Biochemist: The starting design is an 84-residue minibinder against the conidial pigment biosynthesis dehydratase EthD from Metarhizium robertsii.

Starting design: GRQARIAEIKRQIKGLRAILAAIYVKVKDLLARIEEKYANYDEGSKDDVDQLGSLLAQHSKYTNDYGNYSFEVLELEAELKALQ

Target: MAISDSVSPEPQQLLCLTITAFRKPGMSEAAYREYMTKTHAPLVSGLMEEYGIVRYNMTHNNSKSRPLLFQLYDPEFSKLSDYDCIVQFVFRRMEDFLRMKSDPRFLEKVAPDHQKFADTSRSTMTIGYFEEFLENGKVVPK

Predicted structure:
């Protein structure tokens, strides 16, 4: 007996690859953010859309944003990290991400571009399950 | 001279692109095998876990190698453009 198809597409459990990233030695914070935003991210965003990547975002930690933590003084926030950027990719299946990485456009244009801005020897990665509870100021219906 | 350097760069690019073509064949083959393994994957099977892990490690190695060699090509192409 087939499972009923009257239900809207099931909310698929999403994966999130998170990268803690460090800028290339000798690169200024401003140059790094400019390159990431205006050059690197545009190189890959179209491929991500084509391969069904759900979200691609960056959070830049720099000399202007770090002092804002003093306004949140709280013992639970006592440990500080020193990475320059958090990059996150949200996607449905590992196969989608691996297919994108295997595309000649990724291999020839995106993969080598990391040498322009990244100190990959310091980067760390996690992969986990993505859940969203508030989006654009609204509680997400679950 | 300049003309000799131009000829050398062109030879180097040709050799690197041959290496890249060979790596790409491996990447395509590994991707197909990974997708087949995912379709029949039993995470409770040690054999399935080990086989998938091996395929993923190889895929990672070859995609990384491709990126590194592609960077060399991009650097040589930039030098070639500056000489012409």
């Amino acid at each position: 007996m087939a499972i009923s198809d009257s239900v809207s597409p099931e909310p698929q459990q999403l994966l999130c690859l998170t990268i803690t990233a460090f800028r290339k030695p000798g690169m200024s914070e401003a140059a790094y953010r400019e390159y990431m935003t205006k050059t690197h991210a545009p190189l890959v965003s179209g491929l991500m859309e084509e391969y069904g990547i759900v979200r691609y975002n960056m959070t830049h930690n720099n000399s202007k944003s770090r002092p804002l933590l003093f306004q949140l003084y709280d013992p639970e926030f006592s440990k500080l990290s020193d990475y320059d950027c958090i990059v996150q990719f949200v996607f449905r299946r590992m196969e989608d991400f691996l297919r994108m990485k295997s595309d000649p456009r990724f291999l020839e244009k995106v993969a080598p571009d990391h040498q322009k801005f990244a100190d990959t020897s310091r980067s760390t990665m996690t992969i986990g399950y993505f859940e969203e509870f508030l989006e654009n100021g609204k509680v997400v219906p679950k | 001279g300049r003309q000799a350097r131009i000829a050398e760069i062109k030879r180097q690019i040709k050799g690197l692109r041959a290496i890249l073509a060979a790596i790409y064949v491996k990447v395509k083959d590994l991707l197909a095998r990974i997708e087949e393994k995912y379709a029949n994957y039993d995470e409770g099977s040690k054999d399935d876990v080990d086989q998938l892990g091996s395929l993923l490690a190889q895929h990672s190695k070859y995609t990384n190698d491709y990126g590194n060699y592609s960077f060399e090509v991009l650097e040589l192409e930039a030098e070639l453009k500056a000489l012409q």

How does the binder sit?

Structural biologist: Every structure and outcome here is computed, not measured. Two binder helices lie against a helical patch of the target. On helix 1, Y24 meets target P104 and L107, V27 meets target S102, L31 covers target L98 and R99, and Y38 rests against target M94 and E95. Binder E35 forms a salt bridge with target R99. On helix 2, L56 touches target L98, T63 touches target L107, and S70, F71 and L74 gather around target P112. Binder H59, Y66 and N68 hydrogen-bond to target S102, E108 and Q115, respectively.

Biochemist: What does the first trial, V27->T/H59->Y/S70->D, do?

Structural biologist: It is predicted to be severely damaging. The original residues meet target S102 and P112, but the variant cannot be placed reliably, so its contacts are unknown and no single replacement takes the blame.

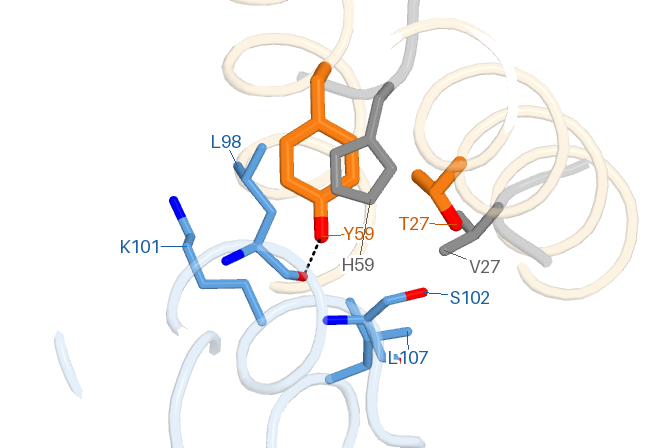
Binder H59->Y and V27->T near target L98, K101, S102 and L107, with old side chains gray, new ones orange and target residues blue. Only one of the repeated predictions is pictured each time, with dashes for its possible hydrogen bonds; the text counts only contacts that most of the models share.

Biochemist: And L56->W, on helix 2?

Structural biologist: It is expected to hurt, though with some doubt. Tryptophan keeps target L98 and adds M94, while binder I34 gains target L98 and binder E35 loses its packing against target R99. The bulky ring may shift the neighboring helix.

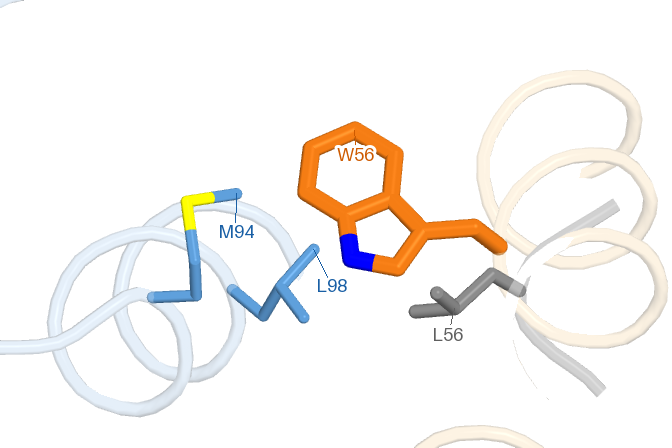
Binder L56->W beside target M94 and L98.

Biochemist: What about E75->Y, further along that helix?

Structural biologist: This is predicted to be damaging. Neither side chain steadily touches the target. Binder Y66 loses its hydrogen bond to target E108, but the contacts offer no clear cause.

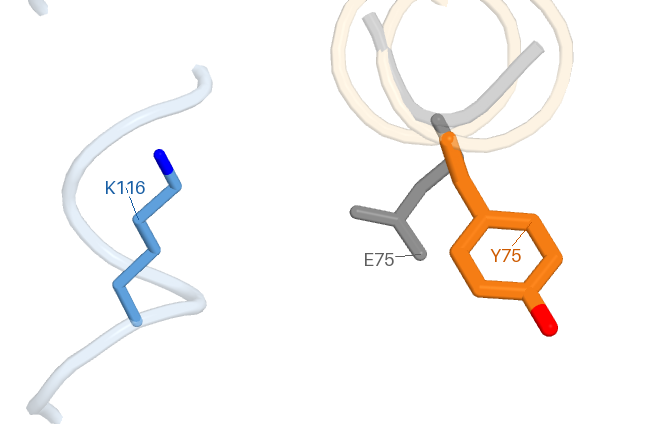
Binder E75->Y with target K116.

Biochemist: How does R2->K fare?

Structural biologist: It is predicted to be tolerated, without gain. Both side chains are positive and sit off the interface, early in helix 1. The starting design remains the incumbent.

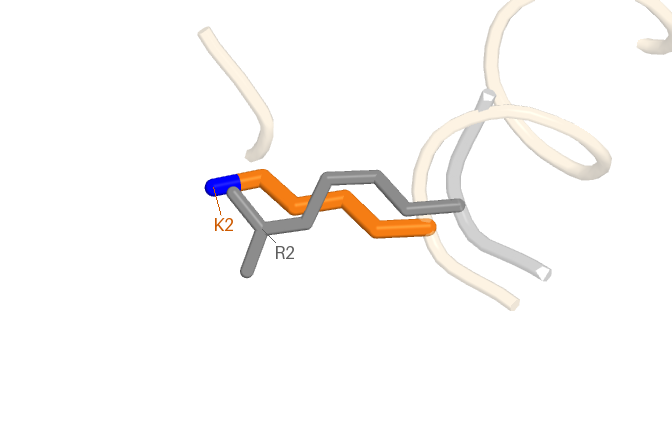
Binder R2->K, with no target residue close enough to draw.

Biochemist: And L31->S, on helix 1?

Structural biologist: That is expected to hurt badly. Leucine covers target L98 and R99, whereas serine only grazes target S102. Binder Y38, Y66 and F71 also lose interactions with target M94, E108 and P112, respectively. I infer that leucine's nonpolar bulk seats the whole interface, which a small polar group cannot do.

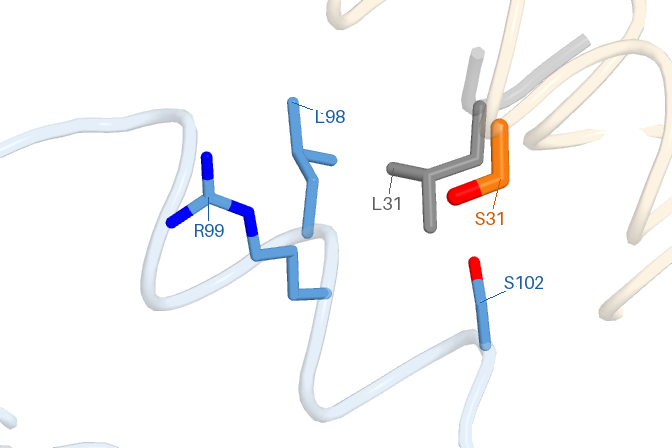
Binder L31->S facing target L98, R99 and S102.

Biochemist: What comes of G15->A/Y38->S/Y66->F?

Structural biologist: The combination is predicted to be damaging. Position 15 has no steady contact either way. Serine 38 gives up target M94 and scarcely reaches E95, while phenylalanine 66 stays against target L107 and E108 without the hydrogen bond. Binder E35, L56 and F71 lose packing too. Removing the ring at 38 is a plausible cause, but is not isolated.

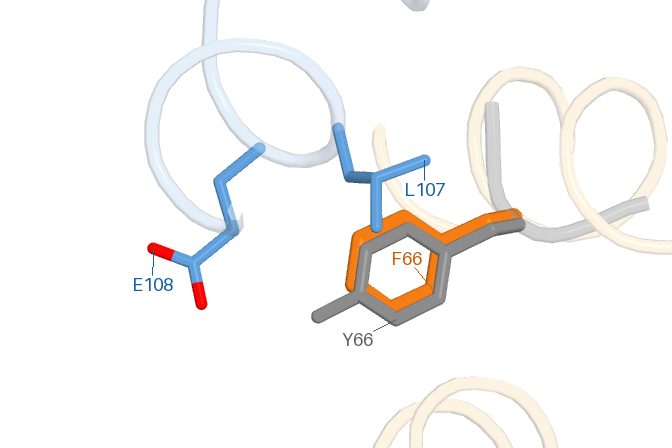
Binder Y66->F beside target L107 and E108.

Biochemist: And H59->L/S70->I/F71->N, all on helix 2?

Structural biologist: They are expected to hurt greatly, and no dependable binding arrangement emerges. Leucine cannot make histidine's hydrogen bond to target S102, and asparagine lacks the ring that meets target P112 and Q115. Either loss, or the branched isoleucine, could contribute.

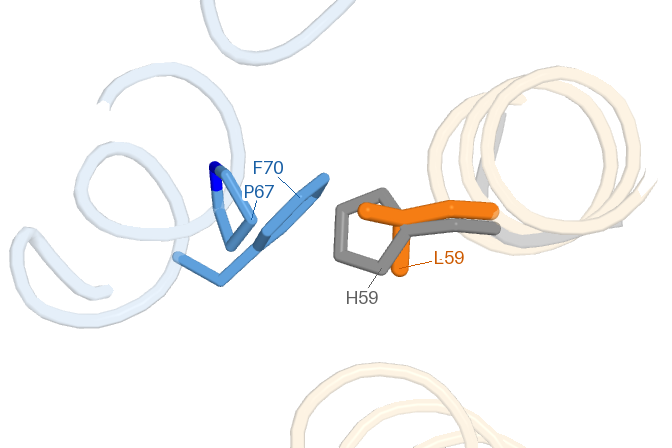
Binder H59->L near target P67 and F70, with the old binder laid onto the new pose.

Biochemist: What does Y66->F do alone?

Structural biologist: It is expected to help slightly, and this variant becomes the incumbent. The ring still lies against target L107 and E108, and binder L31 gains target S102. The lost hydrogen bond seems dispensable, perhaps because water satisfies the glutamate equally well. That points to the other replacements in the earlier G15->A/Y38->S/Y66->F trial.

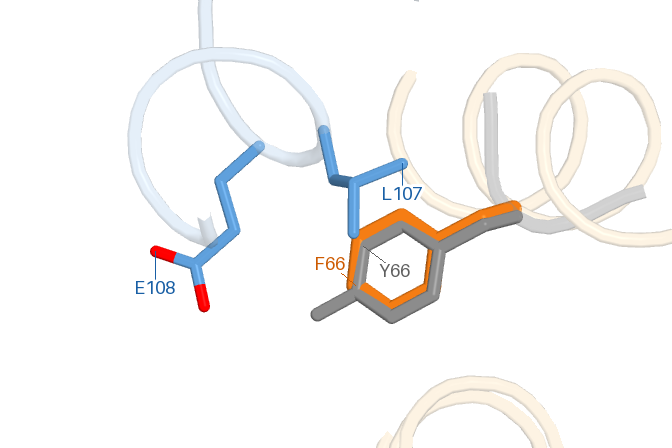
Binder Y66->F with target L107 and E108.

Biochemist: On that background, what about Y38->F/L56->M/T63->Y?

Structural biologist: The set is predicted to be advantageous, and all three carry forward. Phenylalanine 38 keeps target M94 and E95, and methionine 56 reaches target M94 as well as L98. Where threonine 63 meets only target L107, tyrosine also spans K101, F106 and A111. Binder F71 loses target P112. Broader nonpolar coverage may explain the gain, but this trial cannot divide the credit.

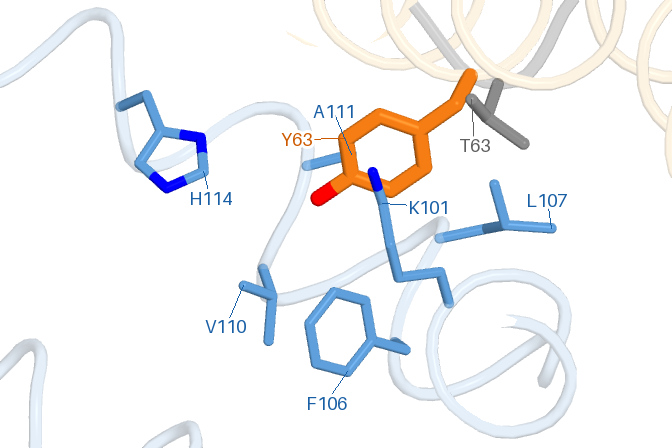
Binder T63->Y among target K101, F106, L107, V110, A111 and H114.

Biochemist: And S70->Q, on helix 2?

Structural biologist: This replacement is expected to help, and it joins the incumbent. Serine touches only target P112. Glutamine keeps that contact, lies against target E108 and hydrogen-bonds to its backbone. Its extra length apparently delivers a polar group where serine cannot reach.

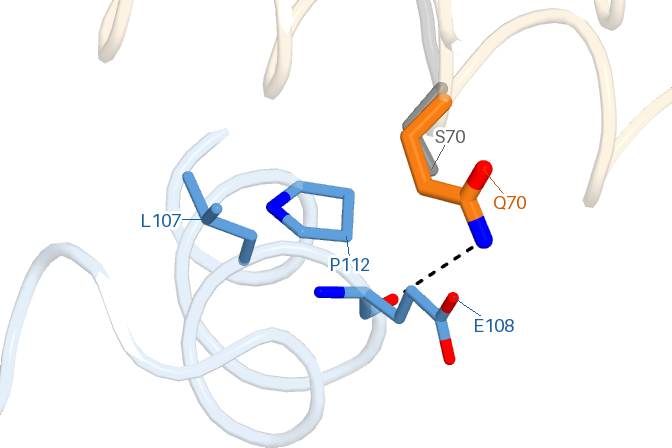
Binder S70->Q near target L107, E108 and P112.

Biochemist: What happens with the reversal Y63->T?

Structural biologist: It is predicted to be neutral. Threonine retains target L107 but gives up K101, F106 and A111, so tyrosine's wider footprint seems to add little in this background. The incumbent keeps Y63.

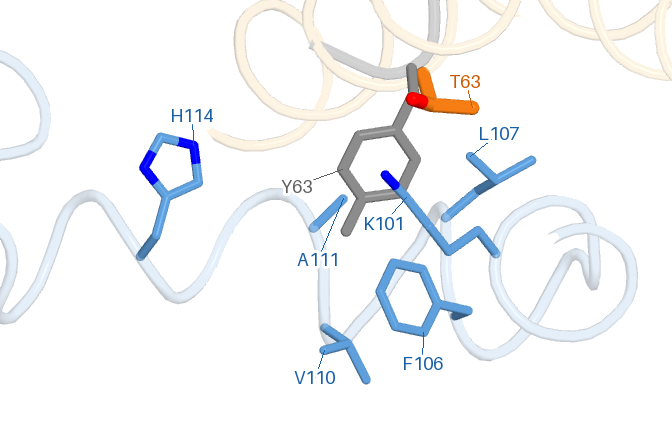
Binder Y63->T among target K101, F106, L107, V110, A111 and H114.

Biochemist: And F38->Y/H59->F/Q70->A?

Structural biologist: Together they are expected to hurt slightly. Tyrosine 38 keeps target M94 and E95. Phenylalanine 59 trades the hydrogen bond to target S102 for contact with L98 and K101. Alanine 70 retains target P112 but loses E108, including the backbone bond. That loss may be the cost, although the effects cannot be separated.

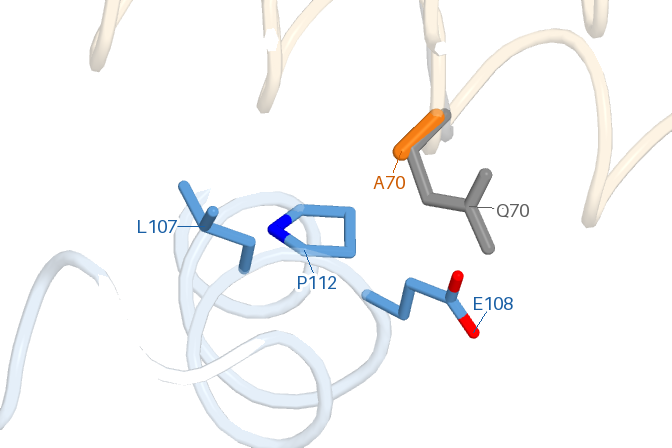
Binder Q70->A near target L107, E108 and P112.

Biochemist: What about S45->D, in the loop?

Structural biologist: It is predicted to be tolerated but is not kept. Neither residue has a lasting target contact, and binder E35 loses its packing against target R99 without evident cost.

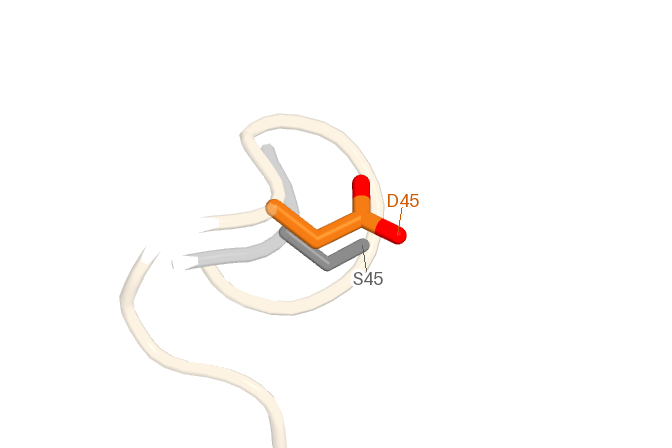
Binder S45->D, with no target residue within drawing range.

Biochemist: And the reversal M56->L?

Structural biologist: That is expected neither to help nor to hurt. The incumbent's methionine touches target M94, while leucine touches target L98. Either medium-sized nonpolar side chain seems adequate, and M56 stays.

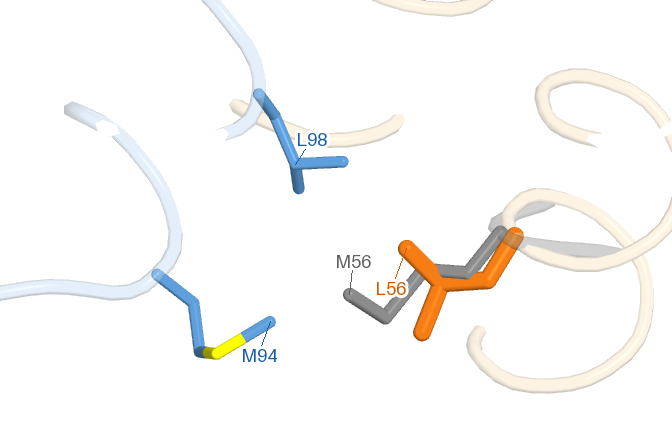
Binder M56->L beside target M94 and L98.

Biochemist: How does V27->Q/L31->F/F38->H fare?

Structural biologist: This trial is predicted to be very damaging, leaving no trustworthy placement. The original helix 1 residues cover target M94, E95, L98, R99 and S102. Added polarity at 27 and 38, or crowding at 31, could spoil that fit.

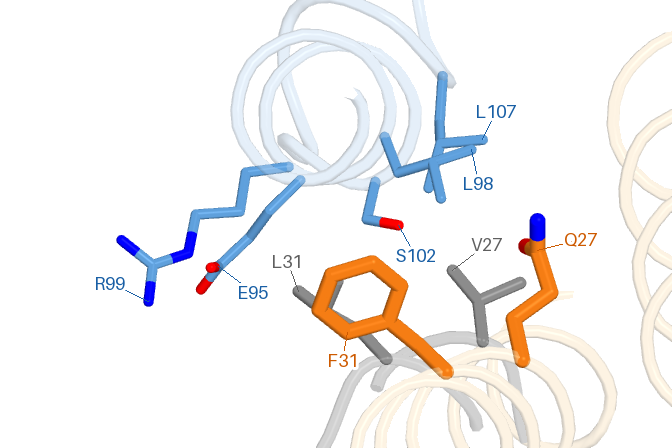
Binder L31->F and V27->Q near target E95, L98, R99, S102 and L107.

Biochemist: And G1->S/V27->I/A57->T?

Structural biologist: These are predicted to be tolerated, leaving the incumbent unchanged. Positions 1 and 57 make no steady contact before or after. Isoleucine 27 keeps target S102 and adds L107, while binder E35 loses packing against target R99.

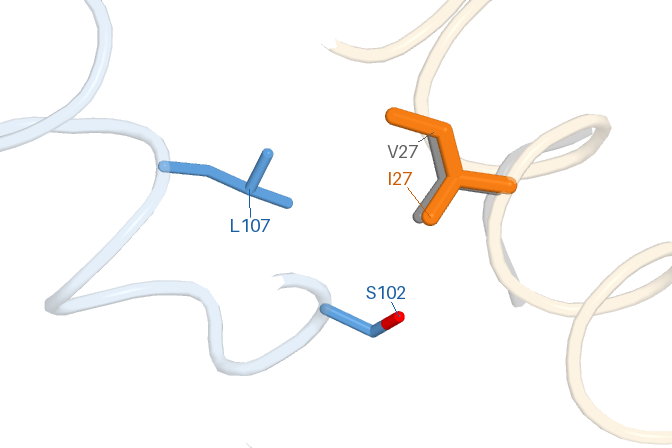
Binder V27->I beside target S102 and L107.

Biochemist: What does V27->L do?

Structural biologist: It is expected to make little difference, so valine stays. Leucine exchanges target S102 for L107, and binder N68 gains a hydrogen bond to target H114. Position 27 apparently accepts several aliphatic shapes.

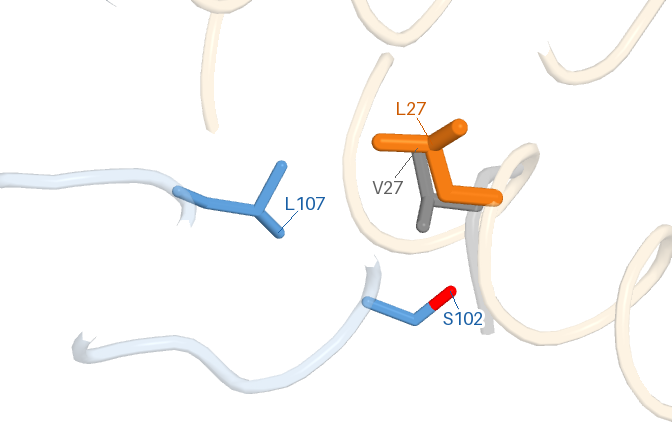
Binder V27->L beside target S102 and L107.

Biochemist: And V27->R/F66->A/Q70->K?

Structural biologist: They are predicted to be highly damaging, and the binder's position becomes uncertain. Alanine removes the ring against target L107 and E108, lysine replaces the glutamine bonded to the target backbone, and arginine puts a long charged group where valine meets target S102. Any of these could matter.

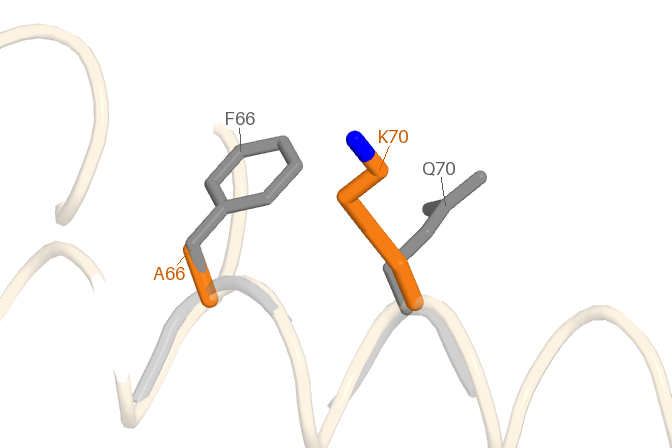
Binder Q70->K and F66->A, with the old binder laid onto the new pose and no target residue close enough to draw.

Biochemist: Which design is best overall?

Structural biologist: The incumbent carrying Y38->F/L56->M/T63->Y/Y66->F/S70->Q. Together these are predicted to be strongly advantageous over the start, with a confidently modelled interface.

Final design: GRQARIAEIKRQIKGLRAILAAIYVKVKDLLARIEEKFANYDEGSKDDVDQLGSLMAQHSKYYNDFGNYQFEVLELEAELKALQ

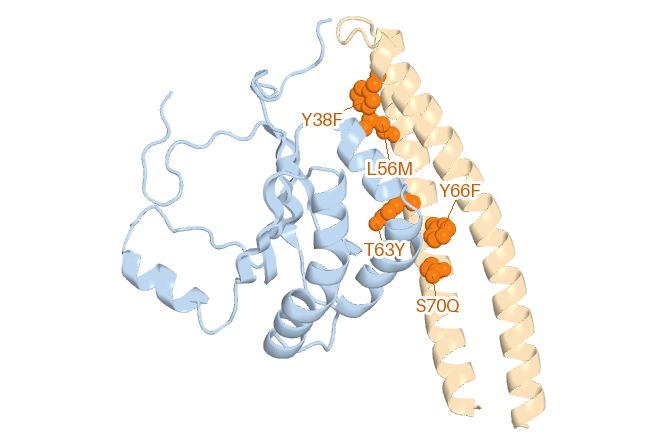
The final complex, with the target pale blue, the binder pale orange and side chains that differ from the start as orange spheres.

Biochemist: What does this target want from a binder?

Structural biologist: The predictions favor a largely nonpolar face with a few well-placed polar groups. The clearest single-replacement evidence supports leucine at binder 31, against target L98 and R99, and glutamine at binder 70, reaching the backbone of target E108. Phenylalanine is slightly preferred to tyrosine at binder 66, and a ring such as phenylalanine seems suitable at binder 38, over target M94 and E95. Elsewhere on the binder, 27 accepts valine, isoleucine or leucine, 56 methionine or leucine, and 63 tyrosine or threonine, so extra contact alone need not improve predicted binding.

The predictions disfavor serine at 31, tyrosine at 75 and probably tryptophan at 56. Polar residues at 27 and loss of the rings at 38, 66 or 71 also look risky, although that evidence comes only from combined replacements.